Client: What is the target, and where is the binding site?

Consultant: It is a DUF4347 domain-containing protein from Trichocoleus, possibly just one domain of it. The site is mostly helical, with adjoining loops and a little strand.

Client: Here is the target sequence: MTATLQKAPAASLTFSASAASREIVFIDPAVTDYPDLVTGVRSGVEVVVLEAMADGVEQISSVLAQRHNLTAVHVVSHGSPGRVQLGTSELSLETIDRYSWELQAWAESLTNTAELLIYGCEVAKDDRGWVFVNMVHSLTGANVADSPLSRLTDSN

And here is the starting minibinder, our first template: MSLEEKADYFEDEIYKNTDAVSALIFPVRRNGKIGLAAMYIDDDGDRFIAILQDDLSIKTYELEKQ

Predicted starting complex, target first:
């Protein structure tokens, strides 16, 4: 796994991260026991803990703008059908119009088949949920779904 | 009925059956099927989503005020 690119600079030869997969997780610090989650994330996933007192959609957007070819974006947050709590902001059916430019810009950082996986809530449940995930898909291009935490914590 | 015909019908039904002053119709996918949803605003400024059902009825949900 660690010897995937022989042409890389010598410093990159010690990488433990997979060259085939680029994944990032955003953890909202309001999530119970988030420090345990940080330590439990499997290798190969970049971890970002959001600042509680700033707009979470803007924070995610700023980080993604510095990344390319991400195959998965993971979000661990509180929420409910069609609603995700991110720092001081809410991404929801009620607010998505206000964030449309940010969400469209996320597409530039994602592969065509990228997943956007949301944990710790039933964001895609019920009529509100599936309309919401369709709107996020339409803006970002990502395949949006709820996911169990084992997707982030289990090795291979 | 084509998706375009359904979209025209859906928009007309929203304006006919609600106090909507604006509506945005968009395609949605659920369980591999393509359907239609809308976000509309009524004359009181209240916001809603609407979903076109298979039987051509419309199901609506009021969104919380911000």
């Amino acid at each position: 796994m660690t010897a995937t690119l022989q042409k890389a600079p010598a410093a990159s030869l010690t990488f433990s991260a997979s060259a085939a997969s680029r994944e990032i997780v955003f953890i909202d610090p309001a999530v119970t026991d988030y420090p345990d989650l940080v330590t439990g994330v499997r290798s190969g996933v970049e971890v970002v803990v959001l600042e509680a007192m700033a707009d979470g959609v803007e924070q995610i957007s700023s980080v993604l703008a510095q990344r390319h070819n991400l195959t998965a974006v993971h979000v661990v947050s509180h929420g409910s059908p069609g609603r995700v709590q991110l720092g001081t902001s809410e991404l929801s059916l009620e607010t998505i119009d206000r964030y449309s430019w940010e969400l469209q810009a996320w597409a530039e950082s994602l592969t065509n088949t990228a997943e956007l996986l949301i944990y710790g809530c039933e964001v895609a449940k019920d009529d509100r949920g599936w309309v919401f995930v369709n709107m996020v898909h339409s803006l970002t291009g990502a395949n949006v779904a709820d996911s169990p935490l084992s997707r982030l914590t289990d090795s291979n | 009925m084509s998706l375009e015909e359904k979209a025209d019908y859906f928009e007309d039904e929203i304006y006919k059956n609600t106090d909507a002053v604006s509506a945005l119709i968009f395609p949605v996918r659920r369980n591999g099927k393509i359907g239609l949803a809308a976000m509309y605003i009524d004359d009181d400024g209240d916001r809603f989503i609407a979903i076109l059902q298979d039987d051509l009825s419309i199901k609506t949900y009021e969104l919380e005020k911000q």

Consultant: The binder ends at Q66, so higher numbers belong to the target. The binder's strands face hydrophobic L93, W130, V131 and M135, bordered by acidic E94 and D127. All structures and outcomes here are model predictions, untested by experiment.

Client: How does binding shift, if at all, with F26L, I51R and K59F?

Consultant: It is predicted to shift sharply downward, and the candidate has no reliable pose. In the template, F26 rests on V131 and M135, I51 on D127, W130 and V131, and K59 forms a salt bridge with D127. Crowding a charge into that patch or losing the bridge could each contribute.

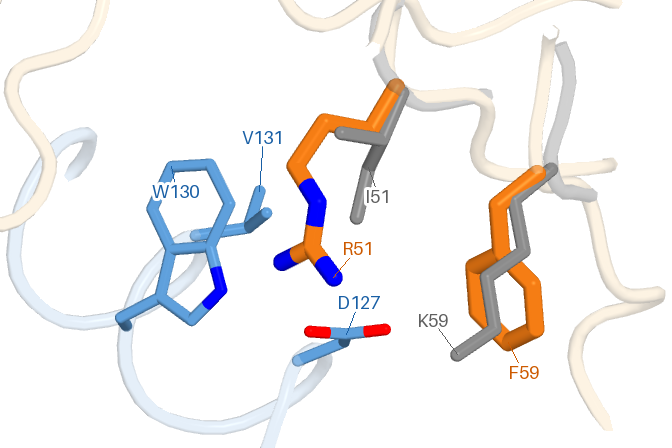
I51R and K59F laid onto the template's pose near target D127, W130 and V131, with old side chains gray, new ones orange and target residues blue. Each close-up shows one of several predicted models, with close polar atoms joined by dashes; the text counts only contacts that most of the models share.

Client: Is the A37F candidate a stronger binder?

Consultant: No, it is predicted to be far weaker, with no convincing placement. A37, on the second strand, only grazes V131, but that gap probably cannot hold a phenyl ring.

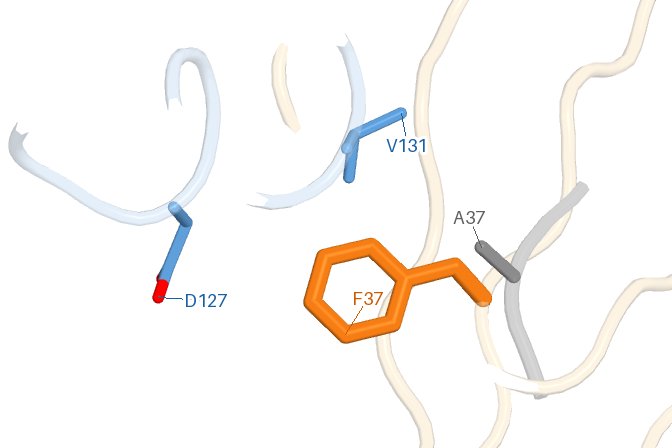
A37F beside target D127 and V131.

Client: Is binding gained or reduced with M39G?

Consultant: Neither; predicted binding is about unchanged, so the template stays. M39 lies against M135, while glycine keeps no lasting contact. That methionine apparently contributes little here.

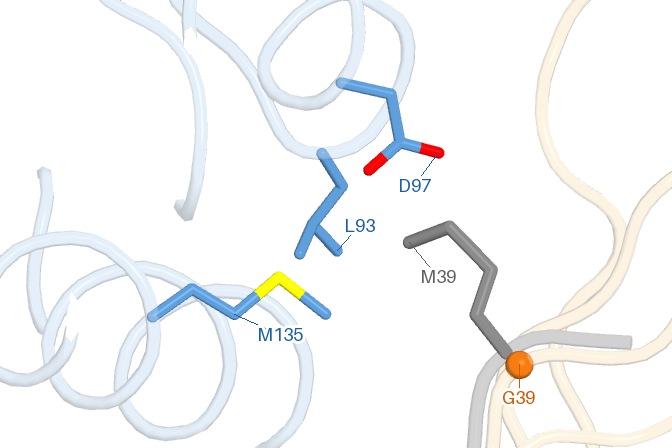
M39G with target L93, D97 and M135.

Client: Do V28G, R29E and G35Y give the target a stronger partner?

Consultant: Yes, a much stronger one by prediction, and this becomes the template. Glycine 28 gives up most of valine's packing on W130 and N134, the backbone hydrogen bond from position 29 moves from N134 to W130, and Y35 meets W130 where glycine had no steady contact. A37 also reaches W130, M39 reaches L93, and R30 bonds to the backbone of D126. The sheet seems to settle around the tryptophan, though this candidate cannot apportion the credit.

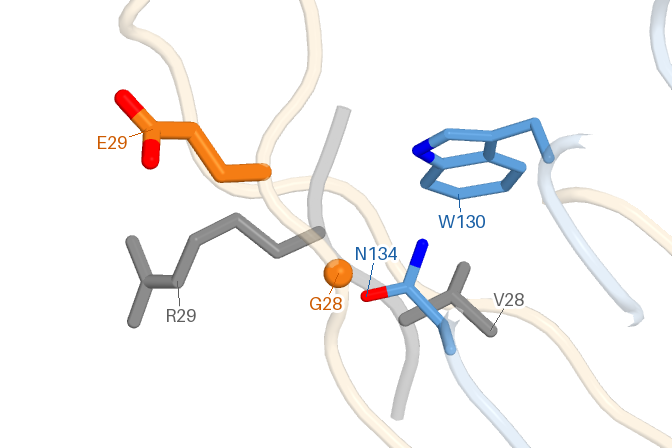
V28G and R29E near target W130 and N134.

Client: Would L24Y likely compromise the binder's hold?

Consultant: Unlikely; the modelled hold tightens, and Y24 is carried forward. Leucine on this first strand hardly reaches M135. Tyrosine packs against it and hydrogen-bonds to S138, so its ring and hydroxyl plausibly suit this partly greasy, partly polar spot.

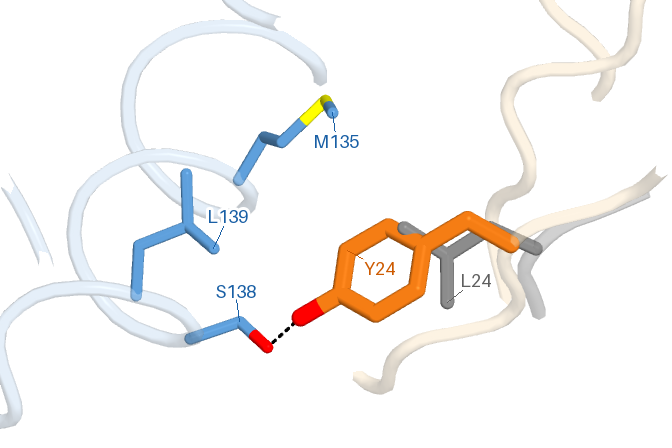
L24Y with target M135, S138 and L139.

Client: Rate G28V: helps, hurts, or neutral?

Consultant: It hurts predicted binding. Valine regains its packing on W130 and N134, and other bonds appear, including a salt bridge from E64 to R83. But Y24 loses M135 and S138, and F26 loses N134. Glycine probably lets the strand sit where these aromatic residues can reach the helix.

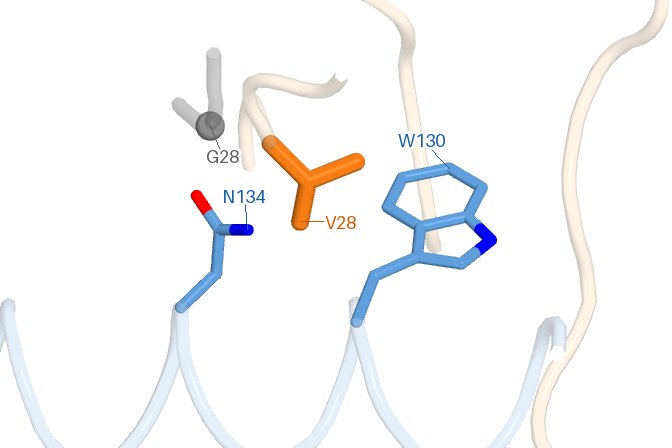
G28V beside target W130 and N134.

Client: Which way does binding move with F26R, R30Y and K59L?

Consultant: Steeply downward in the prediction, leaving no dependable pose. The replacements put a charge where F26 covers V131, N134 and M135, and remove the salt bridges that R30 and K59 make with D127. Either change could be costly.

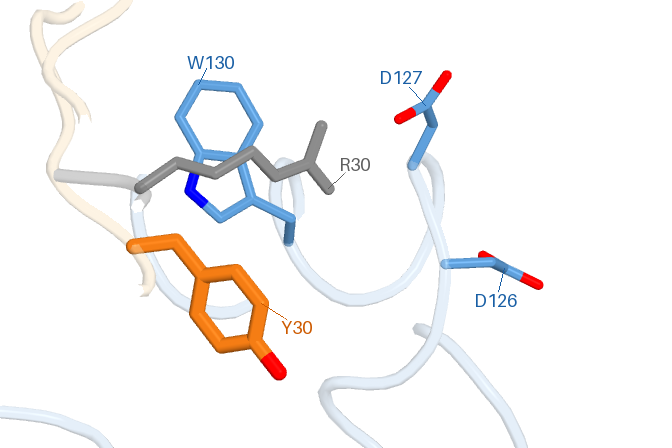
R30Y laid onto the template's pose near target D126, D127 and W130.

Client: Does L63R make a stronger binder?

Consultant: No, a far weaker one is expected, and its position on the target is uncertain. L63, in the binder's closing loop, leans on L93 and E94. Acidic E94 might seem to invite arginine, but nonpolar cover for L93 probably matters more.

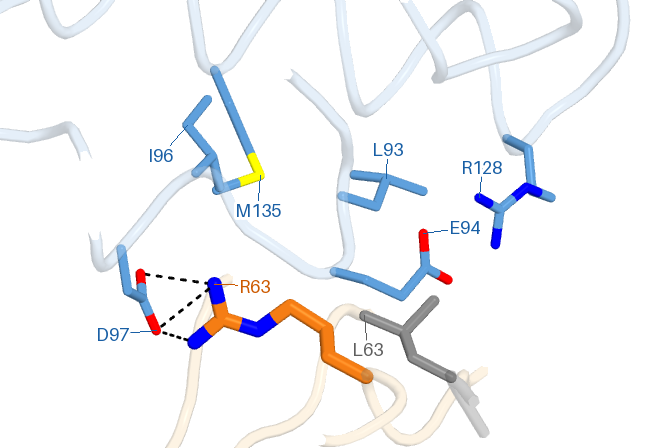
L63R among target L93, E94, I96, D97, R128 and M135.

Client: Do M39T, K59M and Q66R gain or reduce binding?

Consultant: They greatly reduce computed binding. R66 keeps glutamine's contact with E94, adds T95 and forms a salt bridge with E90. However, T39 retains M135 while losing L93 and I96, and M59 gives up the bridge to D127. The new pairing at the binder's tip seems not to repay those losses.

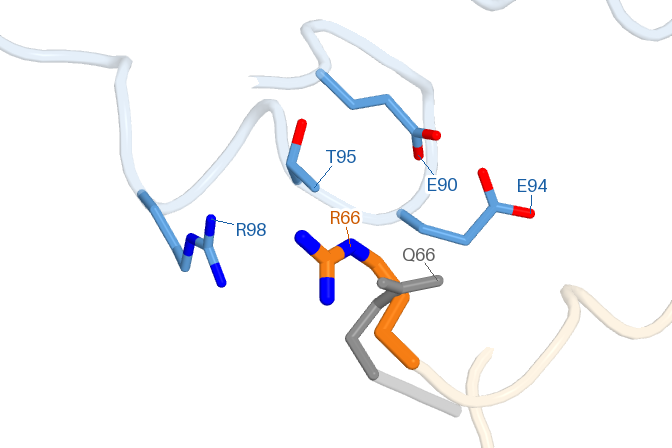
Q66R near target E90, E94, T95 and R98.

Client: Would E29L, A37N and M39I give the target a stronger partner than the template?

Consultant: No, a much weaker one, according to the model. L29 lacks the backbone bond to W130, N37 keeps V131 but loses W130, and I39 only brushes L93 and M135. Y24 also loses its bond to S138. A polar amide and a branched side chain may fit this hydrophobic face poorly, but their effects are not separated.

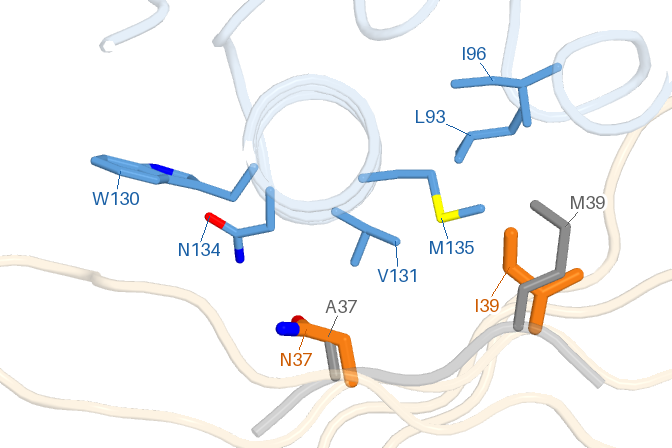
A37N and M39I with target L93, I96, W130, V131, N134 and M135.

Client: Is E64R likely to compromise the hold?

Consultant: Yes, the predicted hold loosens. Glutamate in this loop scarcely meets E94, whereas arginine packs on it and makes a backbone hydrogen bond. Arginine also approaches the target's R128, and repulsion may outweigh the added contact.

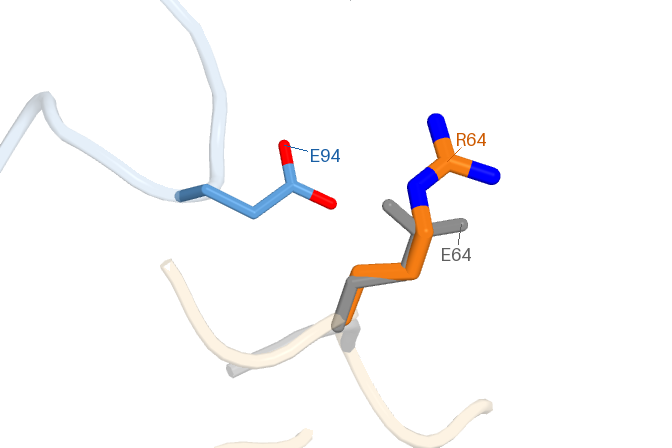
E64R beside target E94.

Client: Does F26I help, hurt, or make no difference?

Consultant: It hurts badly in the prediction. Phenylalanine spans V131, N134 and M135; isoleucine reaches only M135. The hydrogen bonds from Y24 to S138, E29 to W130 and R30 to D126 also go. The broad ring probably seats the whole strand, which hydrophobicity alone does not ensure.

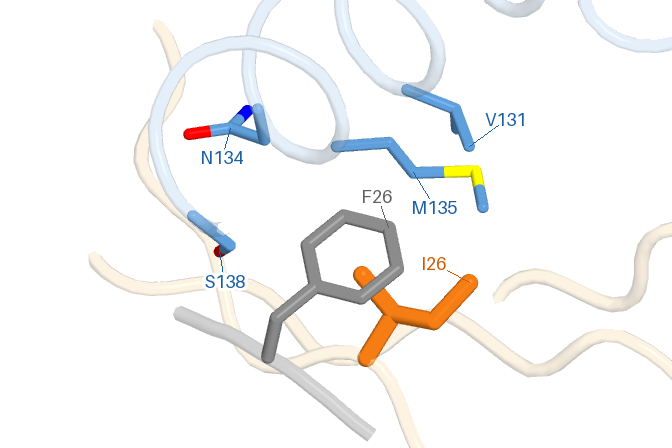
F26I with target V131, N134, M135 and S138.

Client: How does binding shift with I51Y?

Consultant: Far downward, as modelled. On the third strand, tyrosine keeps isoleucine's contacts with D127 and W130 but loses V131. I49 also leaves L93, Q66 leaves E94, and the K59 bridge to D127 breaks. The larger ring may prop the surfaces apart.

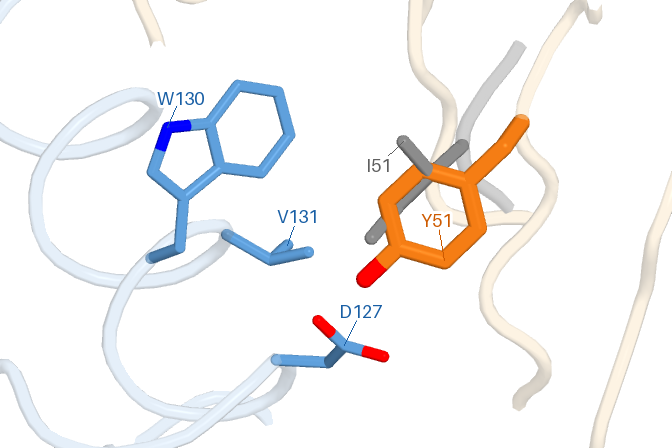
I51Y against target D127, W130 and V131.

Client: Is the candidate with Y24Q, R30M and Y35Q stronger?

Consultant: No, its predicted binding is much weaker. M30 and Q35 still touch W130, but methionine makes neither arginine's bridge to D127 nor its bond to D126. Q24 loses M135 and S138. These lost interactions plausibly share the blame.

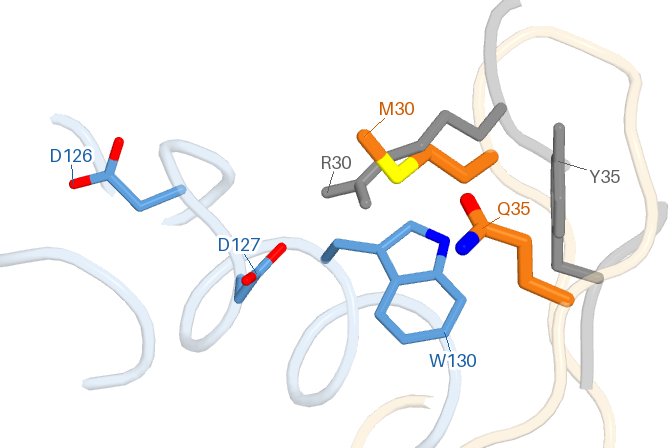
R30M and Y35Q near target D126, D127 and W130.

Client: Is binding gained or reduced with A37V, L63M and E64Y?

Consultant: Reduced, by a large predicted margin. V37 keeps W130 and V131, M63 keeps L93 but drops E94, and Y64 engages E94 and R128. Farther off, Y24 loses M135 and S138, and F26 loses V131. Added bulk may tilt the sheet, though the responsible replacement is unclear.

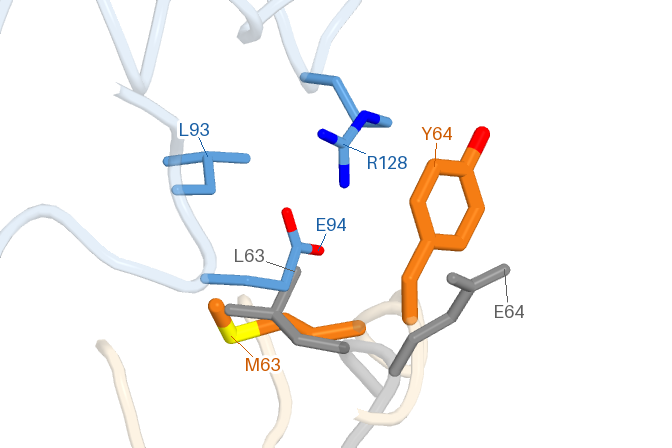
L63M and E64Y with target L93, E94 and R128.

Client: Does M39H offer the target a stronger partner?

Consultant: Yes, a stronger one is predicted, and it becomes the template. Histidine keeps methionine's contacts with L93, I96 and M135, adds D97, and hydrogen-bonds to the backbone of L93. I41 and R47 now reach D97, and Y24 reaches L139. A ring that both packs and bonds seems well suited to this boundary between greasy and polar surface.

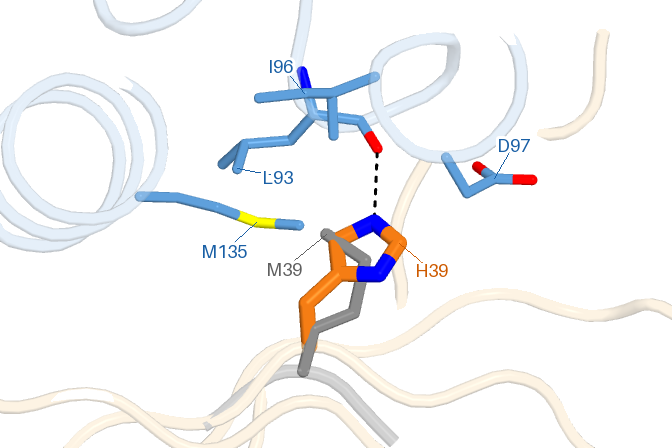
M39H among target L93, I96, D97 and M135.

Client: Would Y35F compromise the hold?

Consultant: Unlikely; the modelled hold stays about the same, and the template keeps tyrosine. Both rings lie against W130, suggesting that the hydroxyl is dispensable.

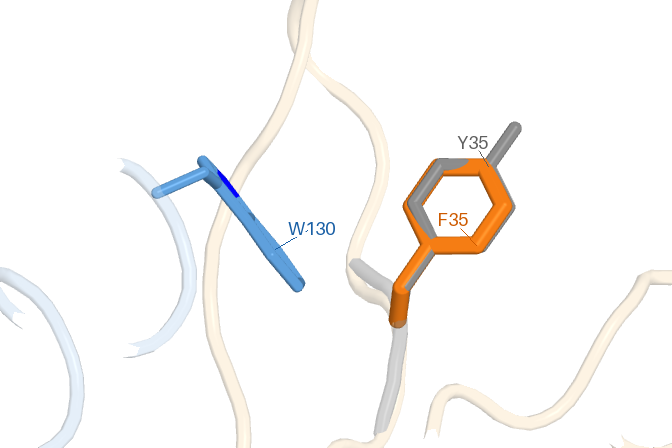
Y35F beside target W130.

Client: Rate E29P, H39M and E64P: helps, hurts, or neutral?

Consultant: Together they hurt predicted binding. P29 preserves the backbone bond to W130. M39 loses I96, D97 and the bond to L93, while P64 still touches E94 but lacks the backbone bond to it and the bridge to R83 that E64 makes in this template. Losing histidine fits the earlier comparison, though the prolines may contribute.

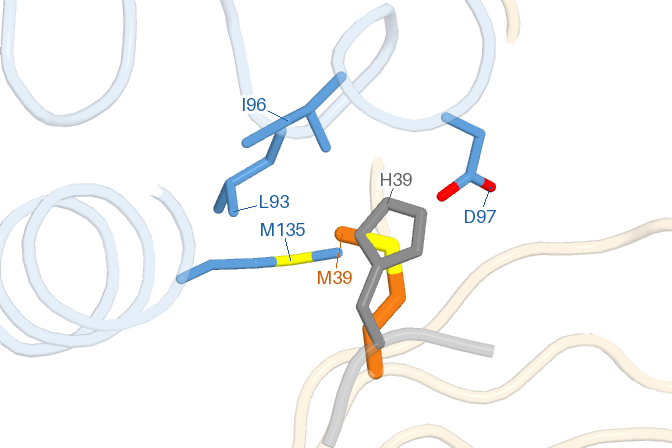
H39M with target L93, I96, D97 and M135.

Client: Which design comes out best overall?

Consultant: The one carrying L24Y, V28G, R29E, G35Y and M39H. Its interface is confidently modelled, and its predicted binding is far better than the start's.

Its sequence is: MSLEEKADYFEDEIYKNTDAVSAYIFPGERNGKIYLAAHYIDDDGDRFIAILQDDLSIKTYELEKQ

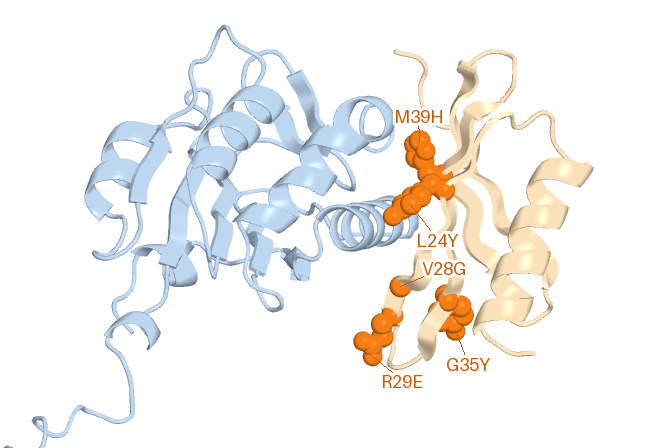
The final complex, with the target pale blue, the binder pale orange and side chains that differ from the start as orange spheres.

Client: So what does this target want from a binder?

Consultant: The predictions favor a sheet fitted closely over W130, V131 and M135. That means a broad ring at binder position 26, tyrosine at 24 to reach S138, and either tyrosine or phenylalanine at 35. Glycine at 28 and alanine at 37 appear to leave room, while I51 supplies compact hydrophobic packing. Around target L93, they favor leucine at 63 and histidine at 39 for its bond to the target's backbone. R30 and K59 pair with D127 and seem worth keeping, although they are only ever replaced alongside other residues.

The predictions argue against large rings at 37 or 51, valine at 28, isoleucine at 26, and arginine at 63 or 64. Above all, they disfavor local gains in contact that pull Y24 and F26 away from the target's helix.